# Redesigning a helical minibinder against the sulfur-transfer protein SufE

The target is SufE, a cysteine desulfuration protein from Hyphomicrobiales; the chain used may be only one domain of it. SufE proteins work with a cysteine desulfurase, passing on sulfur for iron-sulfur cluster assembly.

The target sequence: MPGPNGDHDRTEAMSTIPEYLDALKARFPSGGDWGEKLAAVLAMEAELPMMPMEEKTPDTRFHGCQSQIWLVVGRDPETGRFVMKVDSDARIMRGLLAIAHGYYHDRMPEEIAAHPPILLRDAGLLDALAPSRANGFYRLLLHIHGLGSEMAARAKDQVA

The site combines three stretches of the target. D33 leads into a helix carrying W34, G35, E36, L38, A39, L42, A43 and E45. The loop residues D89 and A90 precede R91, I92 and R94, and a third patch holds A128, L129, A130 and R133. The surface is therefore mixed: a greasy strip flanked by acidic and basic side chains.

The binder is an 80-residue helical minibinder. Its helix 1 lies along the W34–E45 helix, while helix 2 reaches W34, L38, I92 and R133.

The starting binder sequence: SPDPFRELINGMLEIYRRERRVIAKRGTRANRRLLRGIRRFLEFLADLPPAEFARQRPENERMLRRFARATRRAERRAGL

The two are predicted to dock like this:
Amino acid sequence: MPGPNGDHDRTEAMSTIPEYLDALKARFPSGGDWGEKLAAVLAMEAELPMMPMEEKTPDTRFHGCQSQIWLVVGRDPETGRFVMKVDSDARIMRGLLAIAHGYYHDRMPEEIAAHPPILLRDAGLLDALAPSRANGFYRLLLHIHGLGSEMAARAKDQVA
Amino acid sequence: SPDPFRELINGMLEIYRRERRVIAKRGTRANRRLLRGIRRFLEFLADLPPAEFARQRPENERMLRRFARATRRAERRAGL
């Protein structure tokens, strides 16, 4: 169980996106039972950090899903890493958002740009979802990937 | 304190696992139909907004008990 502590170097403690994807595949094996996938997604809710209520506003709403979703993104000024807060009022969606958060949060924008969400979709994790919810979640992942890619492009332009 | 949503969902997931074991031992058409019903109810619960969950809690707890009884009968018929 990795815990937050001052002993960990952020570089050493951080998994890469491919490493996170591999860990997800172990939790959600291909060909695994529908009920176990649902249970695992719902259990992931515990891994989603709390989003402050004051940040859940009309300006932070993400539209394109049936559920209410709020998303705030930024860049850590000390590390240059992409940071995100995300939340929903639907319990199943909160589980999915925990996965999106683990996949993209606290990554260098360049790493995000190099890892489009098709890789996560192909892992088969979404088989527990109705098609409309799976498509909505995928649209959210495309949006987050686009924001990270835009940050990577801006950083490159500024160095020039 | 206990989360009533999680208690209900976890109870239904256990019923789902029990019915899966029934089907592994004796996969009749009736047992597969029961599993599909349990699955549909889990999908419904997983999507239920918090206010609707609170309003529908007594009905959904009754439904859990009905599925539990049906699964117990299926287990007995399968020798489990």

Every structure and every binding outcome described here was computed by a prediction model; none was measured in the laboratory. Each variant was compared with the template, meaning the best design so far.

## Edit R20H

R20H, near the end of helix 1, was predicted to bind far more weakly than the template. In the template, the binder's R20 formed a salt bridge with the target's D33. With histidine there, the model no longer settled on a reliable interface, so no new contacts can be read. Histidine is shorter than arginine and often uncharged, which probably makes it a poor partner for an aspartate. The starting design remained the template.

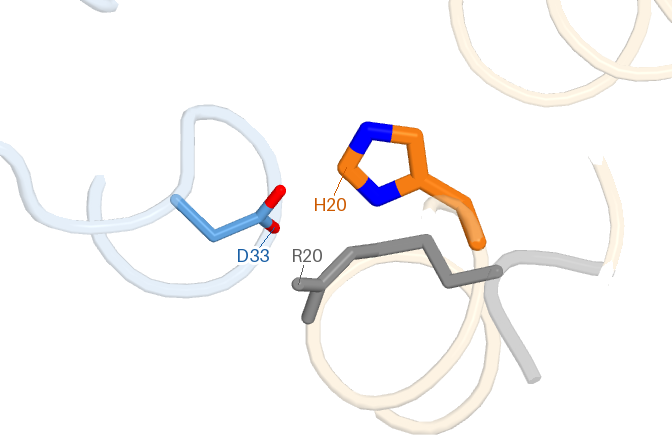
R20H laid onto the earlier design's pose, with the old side chain in gray, the new one in orange and the target's D33 in blue. The close-ups each come from a single predicted structure, whose polar contacts are dashed; the description keeps to bonds found in a majority of the models.

## Edit R20M

The same position next received methionine, and R20M also brought a large predicted loss. Again the salt bridge from R20 to the target's D33 was the contact at stake, and again the variant gave no dependable interface to inspect. Methionine is long and flexible but carries no charge, so length alone seems not to replace arginine beside D33. The template was unchanged.

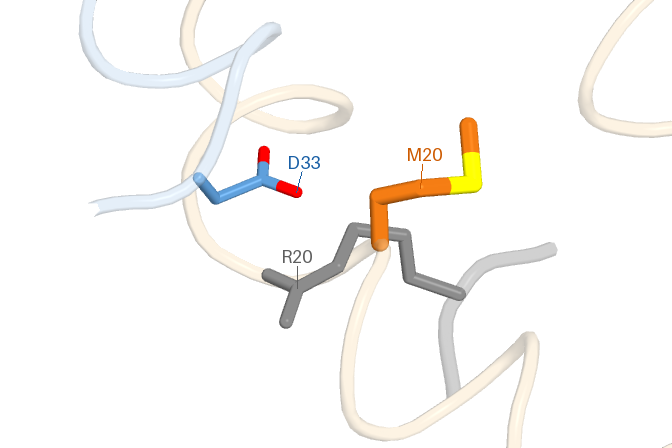
R20M laid onto the earlier design's pose, with the target's D33 drawn.

## Edit R39I

R39I, in helix 2, heavily underperformed the template in silico. R39 had rested against the target's W34, the large aromatic residue at the start of the site. No trustworthy interface was predicted for the isoleucine variant. Arginine can lay a long, positively charged side chain against an aromatic ring; isoleucine is shorter and neutral, and may cover W34 less well. R39 stayed in the template.

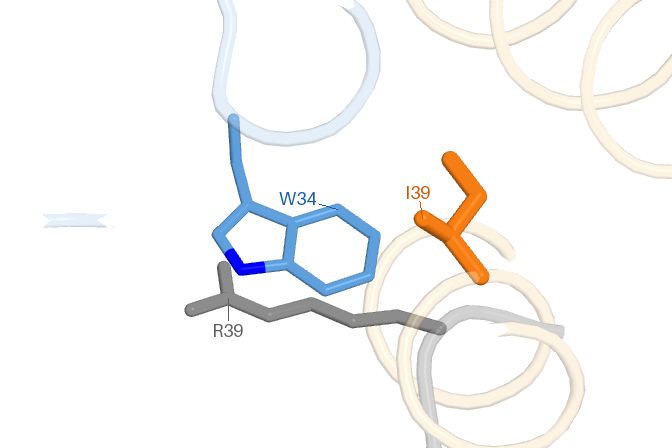
R39I laid onto the earlier design's pose, with the target's W34 drawn.

## Edit E43H

E43H, one helical turn beyond R39, gave a predicted gain over the template. The binder's E43 had leaned on W34; H43 was modelled against L129, in the target's third patch. A plausible reason is that histidine's aromatic ring suits a leucine better than glutamate's charged group does. The edit was kept, and the design carrying H43 became the new template.

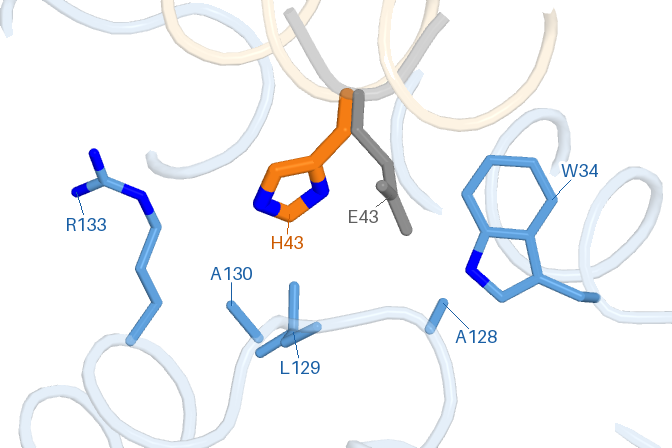
E43H, with the target's W34, A128, L129, A130 and R133 drawn.

## Edit P49S

P49S, in the loop after helix 2, left predicted binding essentially unchanged. P49 had sat against the target's D89, and the smaller S49 made only marginal contact there. Elsewhere, the binder's F5 lost its contact with L42 of the target. Neither loss carried a visible cost, so the contact between P49 and D89 seems to contribute little. With no gain to keep, the template retained P49.

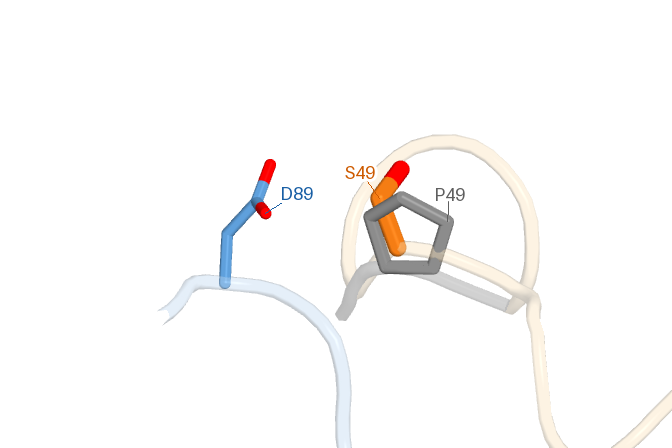
P49S, with the target's D89 drawn.

## Edit P50D

At the neighboring position, the first of helix 3, P50D was predicted to bind more tightly than the template. P50 had hardly met the target. D50 formed salt bridges with the target's R91 and R94, and its backbone hydrogen-bonded to the backbone of D89, while P49 lost its contact with D89. Opposite charges offer one likely reason for the gain, but the new backbone bond is another, and this variant cannot separate them. D50 joined H43 in the template.

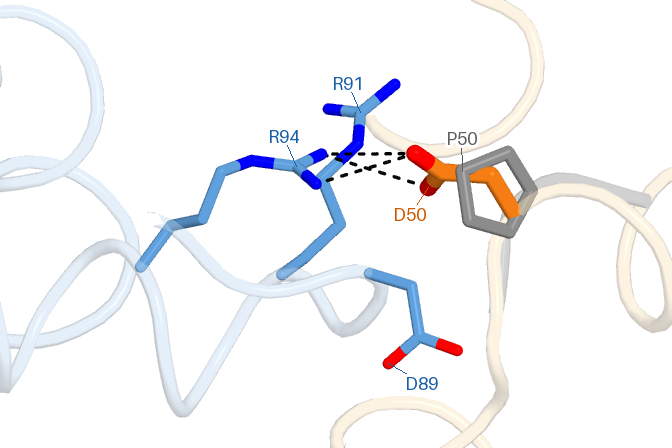
P50D, with the target's D89, R91 and R94 drawn.

## Edit F5W

Computed binding stayed level when F5W was introduced near the start of helix 1. In the template, F5 packed against the target's L42 and R91, and W5 was modelled against the same two residues. One large aromatic side chain replaced another, so it is reasonable that little changed. The template kept F5.

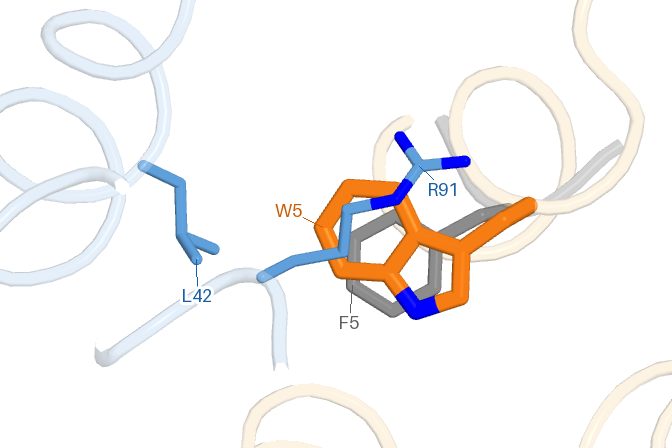
F5W, with the target's L42 and R91 drawn.

## Edit L48W

L48W, in the loop after helix 2, was predicted to bind far more weakly. L48 itself had only grazed D89, A90 and R91, and W48 grazed D89 and A90. The clearer change lay in helix 1, where F5 and I9 both lost their packing against the target's L42. Tryptophan is much bulkier than leucine, and its size may have shifted the binder slightly, though the contacts do not prove this. The template kept L48.

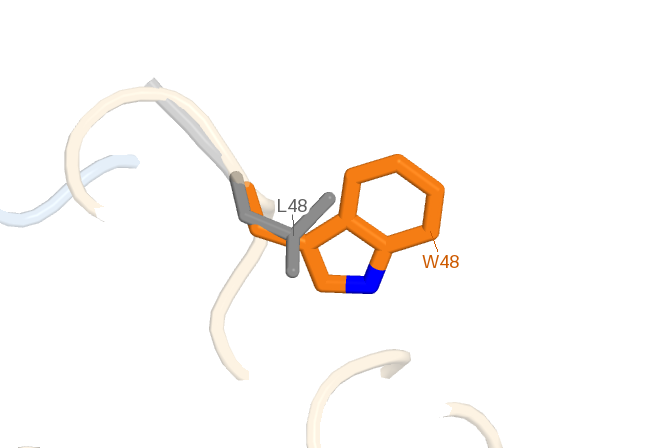
L48W, where no target residue is close enough to be drawn.

## Edit F5L

Returning to position 5, F5L matched the template in silico. L5 still packed on the target's R91 but no longer on L42. Other contacts moved too: I9 lost L42, L13 lost G35, and D50 lost its salt bridge with R94, while P49 regained D89 and the backbone of A46 hydrogen-bonded to that of R91. With gains and losses mixed, the contacts cannot say exactly why the result held. Leucine does keep the position hydrophobic. F5 remained in the template.

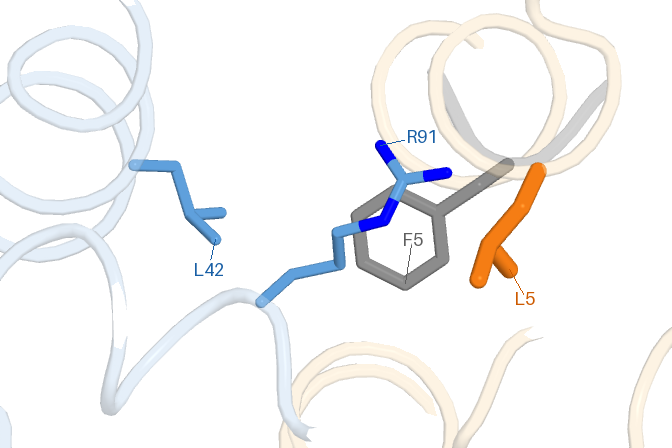
F5L, with the target's L42 and R91 drawn.

## Edit Y16I

Y16I, in the middle of helix 1, caused a large predicted loss. Y16 was among the template's busiest residues: it packed against D33, W34 and G35 of the target, and its side chain hydrogen-bonded to D33 and to the backbone of G35. The isoleucine variant yielded no interface the model could place with confidence. Isoleucine has neither a hydroxyl group nor an aromatic ring, so it could not reproduce those hydrogen bonds. Y16 was retained.

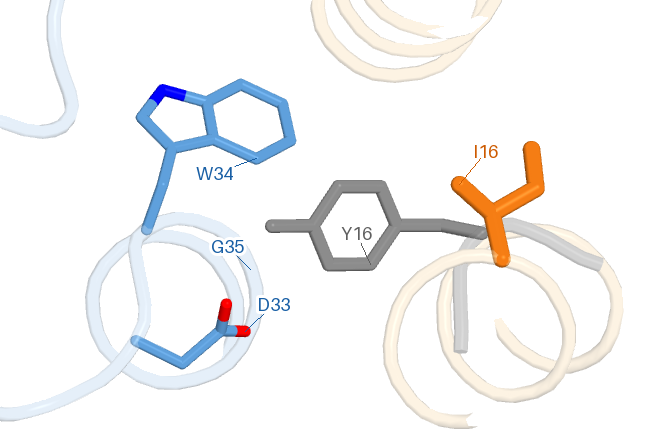
Y16I laid onto the earlier design's pose, with the target's D33, W34 and G35 drawn.

## Edit L13V

L13V, one turn before Y16, fell far behind the template in predicted binding. L13 had packed on the target's G35 and A39; the shorter V13 reached only G35. The effects spread, with Y16 losing both its packing and its hydrogen bond to D33, and D50 losing its salt bridge with R91. P49 picked up D89. Valine's smaller side chain probably fills the space beside A39 less well. The template stayed as it was.

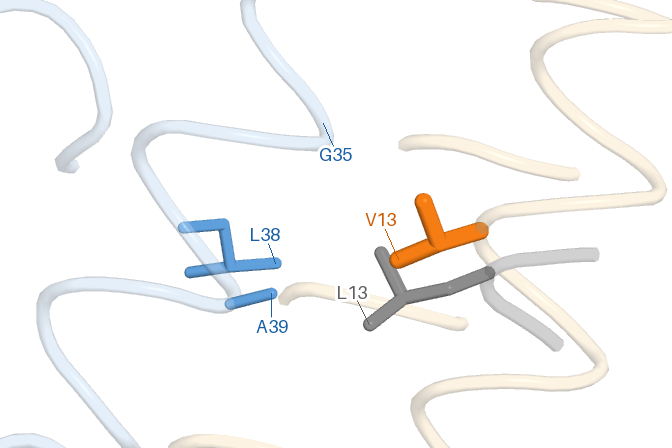
L13V, with the target's G35, L38 and A39 drawn.

## Edit L13I

L13I restored the bulk that valine lacks, yet it too was predicted to bind far more weakly than the template. I13 kept both of L13's contacts, G35 and A39. What disappeared was Y16's packing and hydrogen bond with D33, along with the salt bridge between the binder's R17 and the target's E36; P49 again gained D89. Isoleucine matches leucine in size but branches nearer the backbone, as valine does, so side-chain shape may matter here as well as volume. L13 was kept.

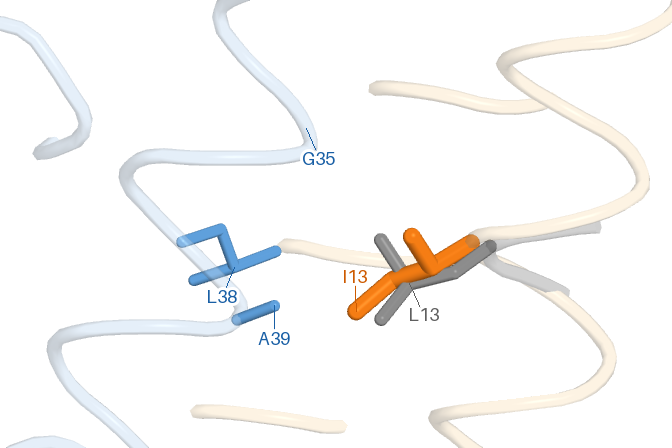
L13I, with the target's G35, L38 and A39 drawn.

## Edit A30E

A30E, early in helix 2, made no appreciable difference to predicted binding. Neither A30 nor E30 had a lasting contact with the target. Added charge at a position away from the interface would be expected to matter little, and that fits the result. A30 stayed in the template.

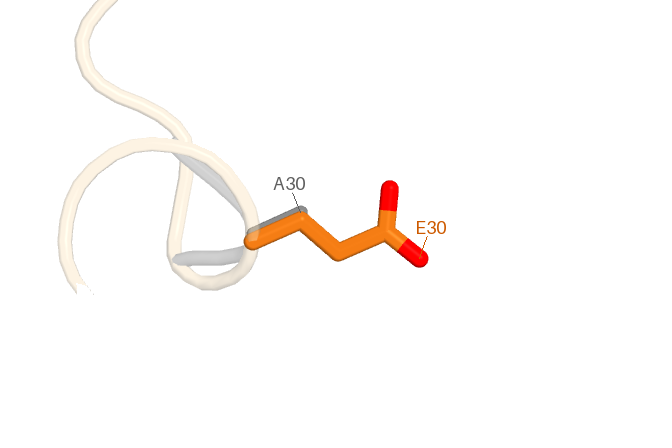
A30E, where no target residue is close enough to be drawn.

## Edit R17H

With R17H, in helix 1, computed binding neither rose nor fell noticeably. The template's R17 made a salt bridge with the target's E36, whereas H17 only skimmed D33 and E36. The lost charge pairing had no evident cost, which suggests that this salt bridge, perhaps exposed to water, adds little. The template kept R17.

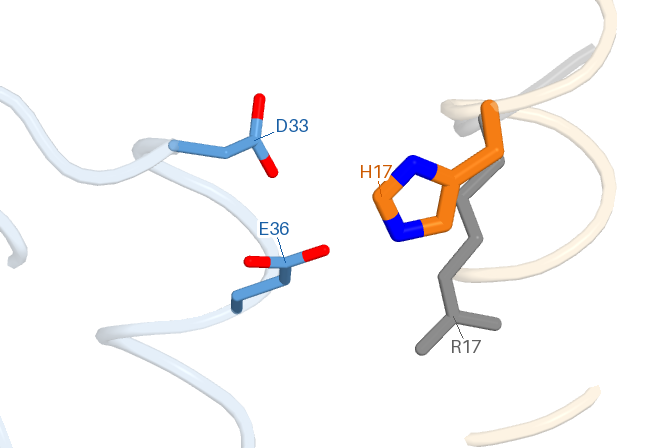
R17H, with the target's D33 and E36 drawn.

## Edit A46E

A46E, near the end of helix 2, sharply reduced predicted binding. A46 had packed on the target's I92 and hydrogen-bonded to it, backbone to backbone. E46 kept the packing and added a salt bridge with R133, but that backbone bond was gone. Y16 also lost D33, and R17 lost its salt bridge with E36, despite new packing by F5, P49 and D50. Glutamate is much larger than alanine, and its bulk may have disturbed a close fit that one extra salt bridge did not repay. A46 was retained.

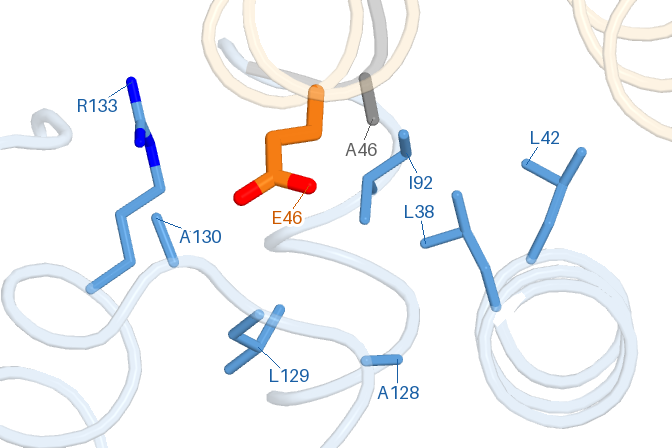
A46E, with the target's L38, L42, I92, A128, L129, A130 and R133 drawn.

## Edit L42I

L42I, in the binder's helix 2, was predicted to bind about as well as the template. Both L42 and I42 packed on the target's W34 and L38. The salt bridge between R17 and E36 was missing, again without apparent penalty. Two hydrophobic side chains of equal size seem interchangeable here. The template kept L42.

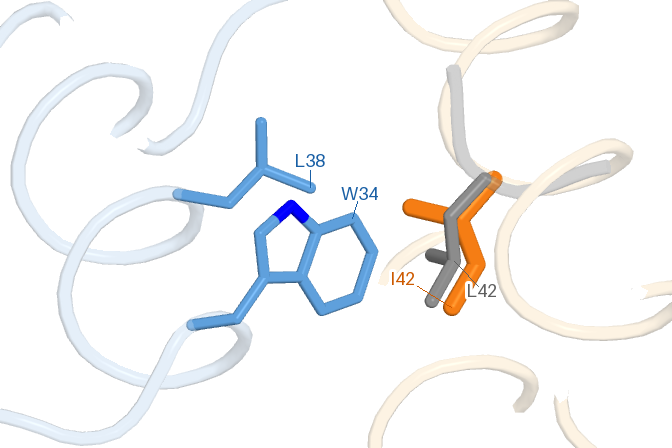
L42I, with the target's W34 and L38 drawn.

## Edit D50N

D50N left predicted binding on a par with the template. N50 lost the salt bridges with the target's R91 and R94 but kept the backbone hydrogen bond with D89. Asparagine is close to aspartate in size but neutral, so the negative charge seems not to be essential. The shared backbone bond is a likelier source of the earlier gain over proline, whose backbone is less able to hydrogen-bond. D50 stayed.

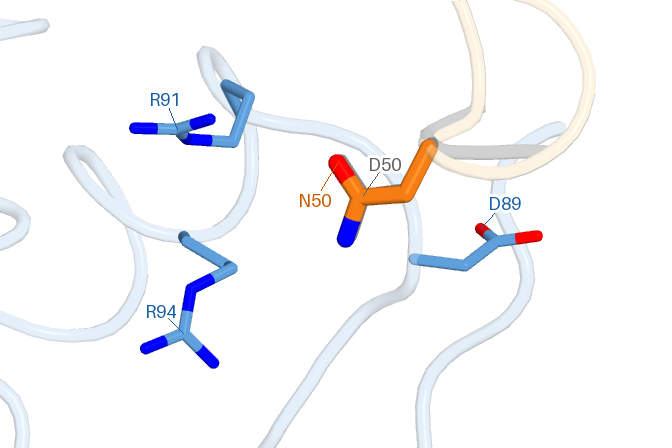
D50N, with the target's D89, R91 and R94 drawn.

## The final design

The best design overall carries two edits, E43H and P50D, and is predicted to bind far more tightly than the starting binder. In its modelled interface, H43 touches both W34 and L129, and D50 holds D89, R91 and R94.

The final binder sequence: SPDPFRELINGMLEIYRRERRVIAKRGTRANRRLLRGIRRFLHFLADLPDAEFARQRPENERMLRRFARATRRAERRAGL

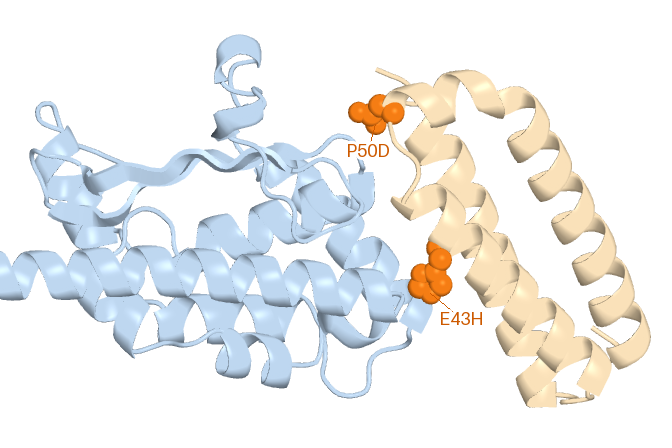
The whole final complex, with the target in pale blue, the binder in pale orange and the side chains that differ from the start shown as orange spheres.

## What this target wants from a binder

The predictions favor a first helix anchored at D33 and W34. Position 20 calls for arginine facing D33, since neither histidine nor methionine sufficed. Position 16 favors tyrosine, which combines packing with hydrogen bonds; only isoleucine was tried against it. Position 13 wants leucine specifically, as both valine and isoleucine were costly in silico.

Position 5 is more forgiving: phenylalanine, tryptophan and leucine were predicted to perform alike, so a sizeable hydrophobic residue appears to be enough.

On the second helix, arginine at 39 is favored over isoleucine against W34, histidine at 43 over glutamate near L129, and either leucine or isoleucine at 42. Position 46 should stay small beside I92, and tryptophan is best avoided at 48.

At position 50, aspartate and asparagine both serve, pointing to the backbone bond with D89 more than to charge. Salt bridges deserve individual judgment here: the predictions favor keeping R20 with D33, but the pairing of R17 with E36 looks dispensable.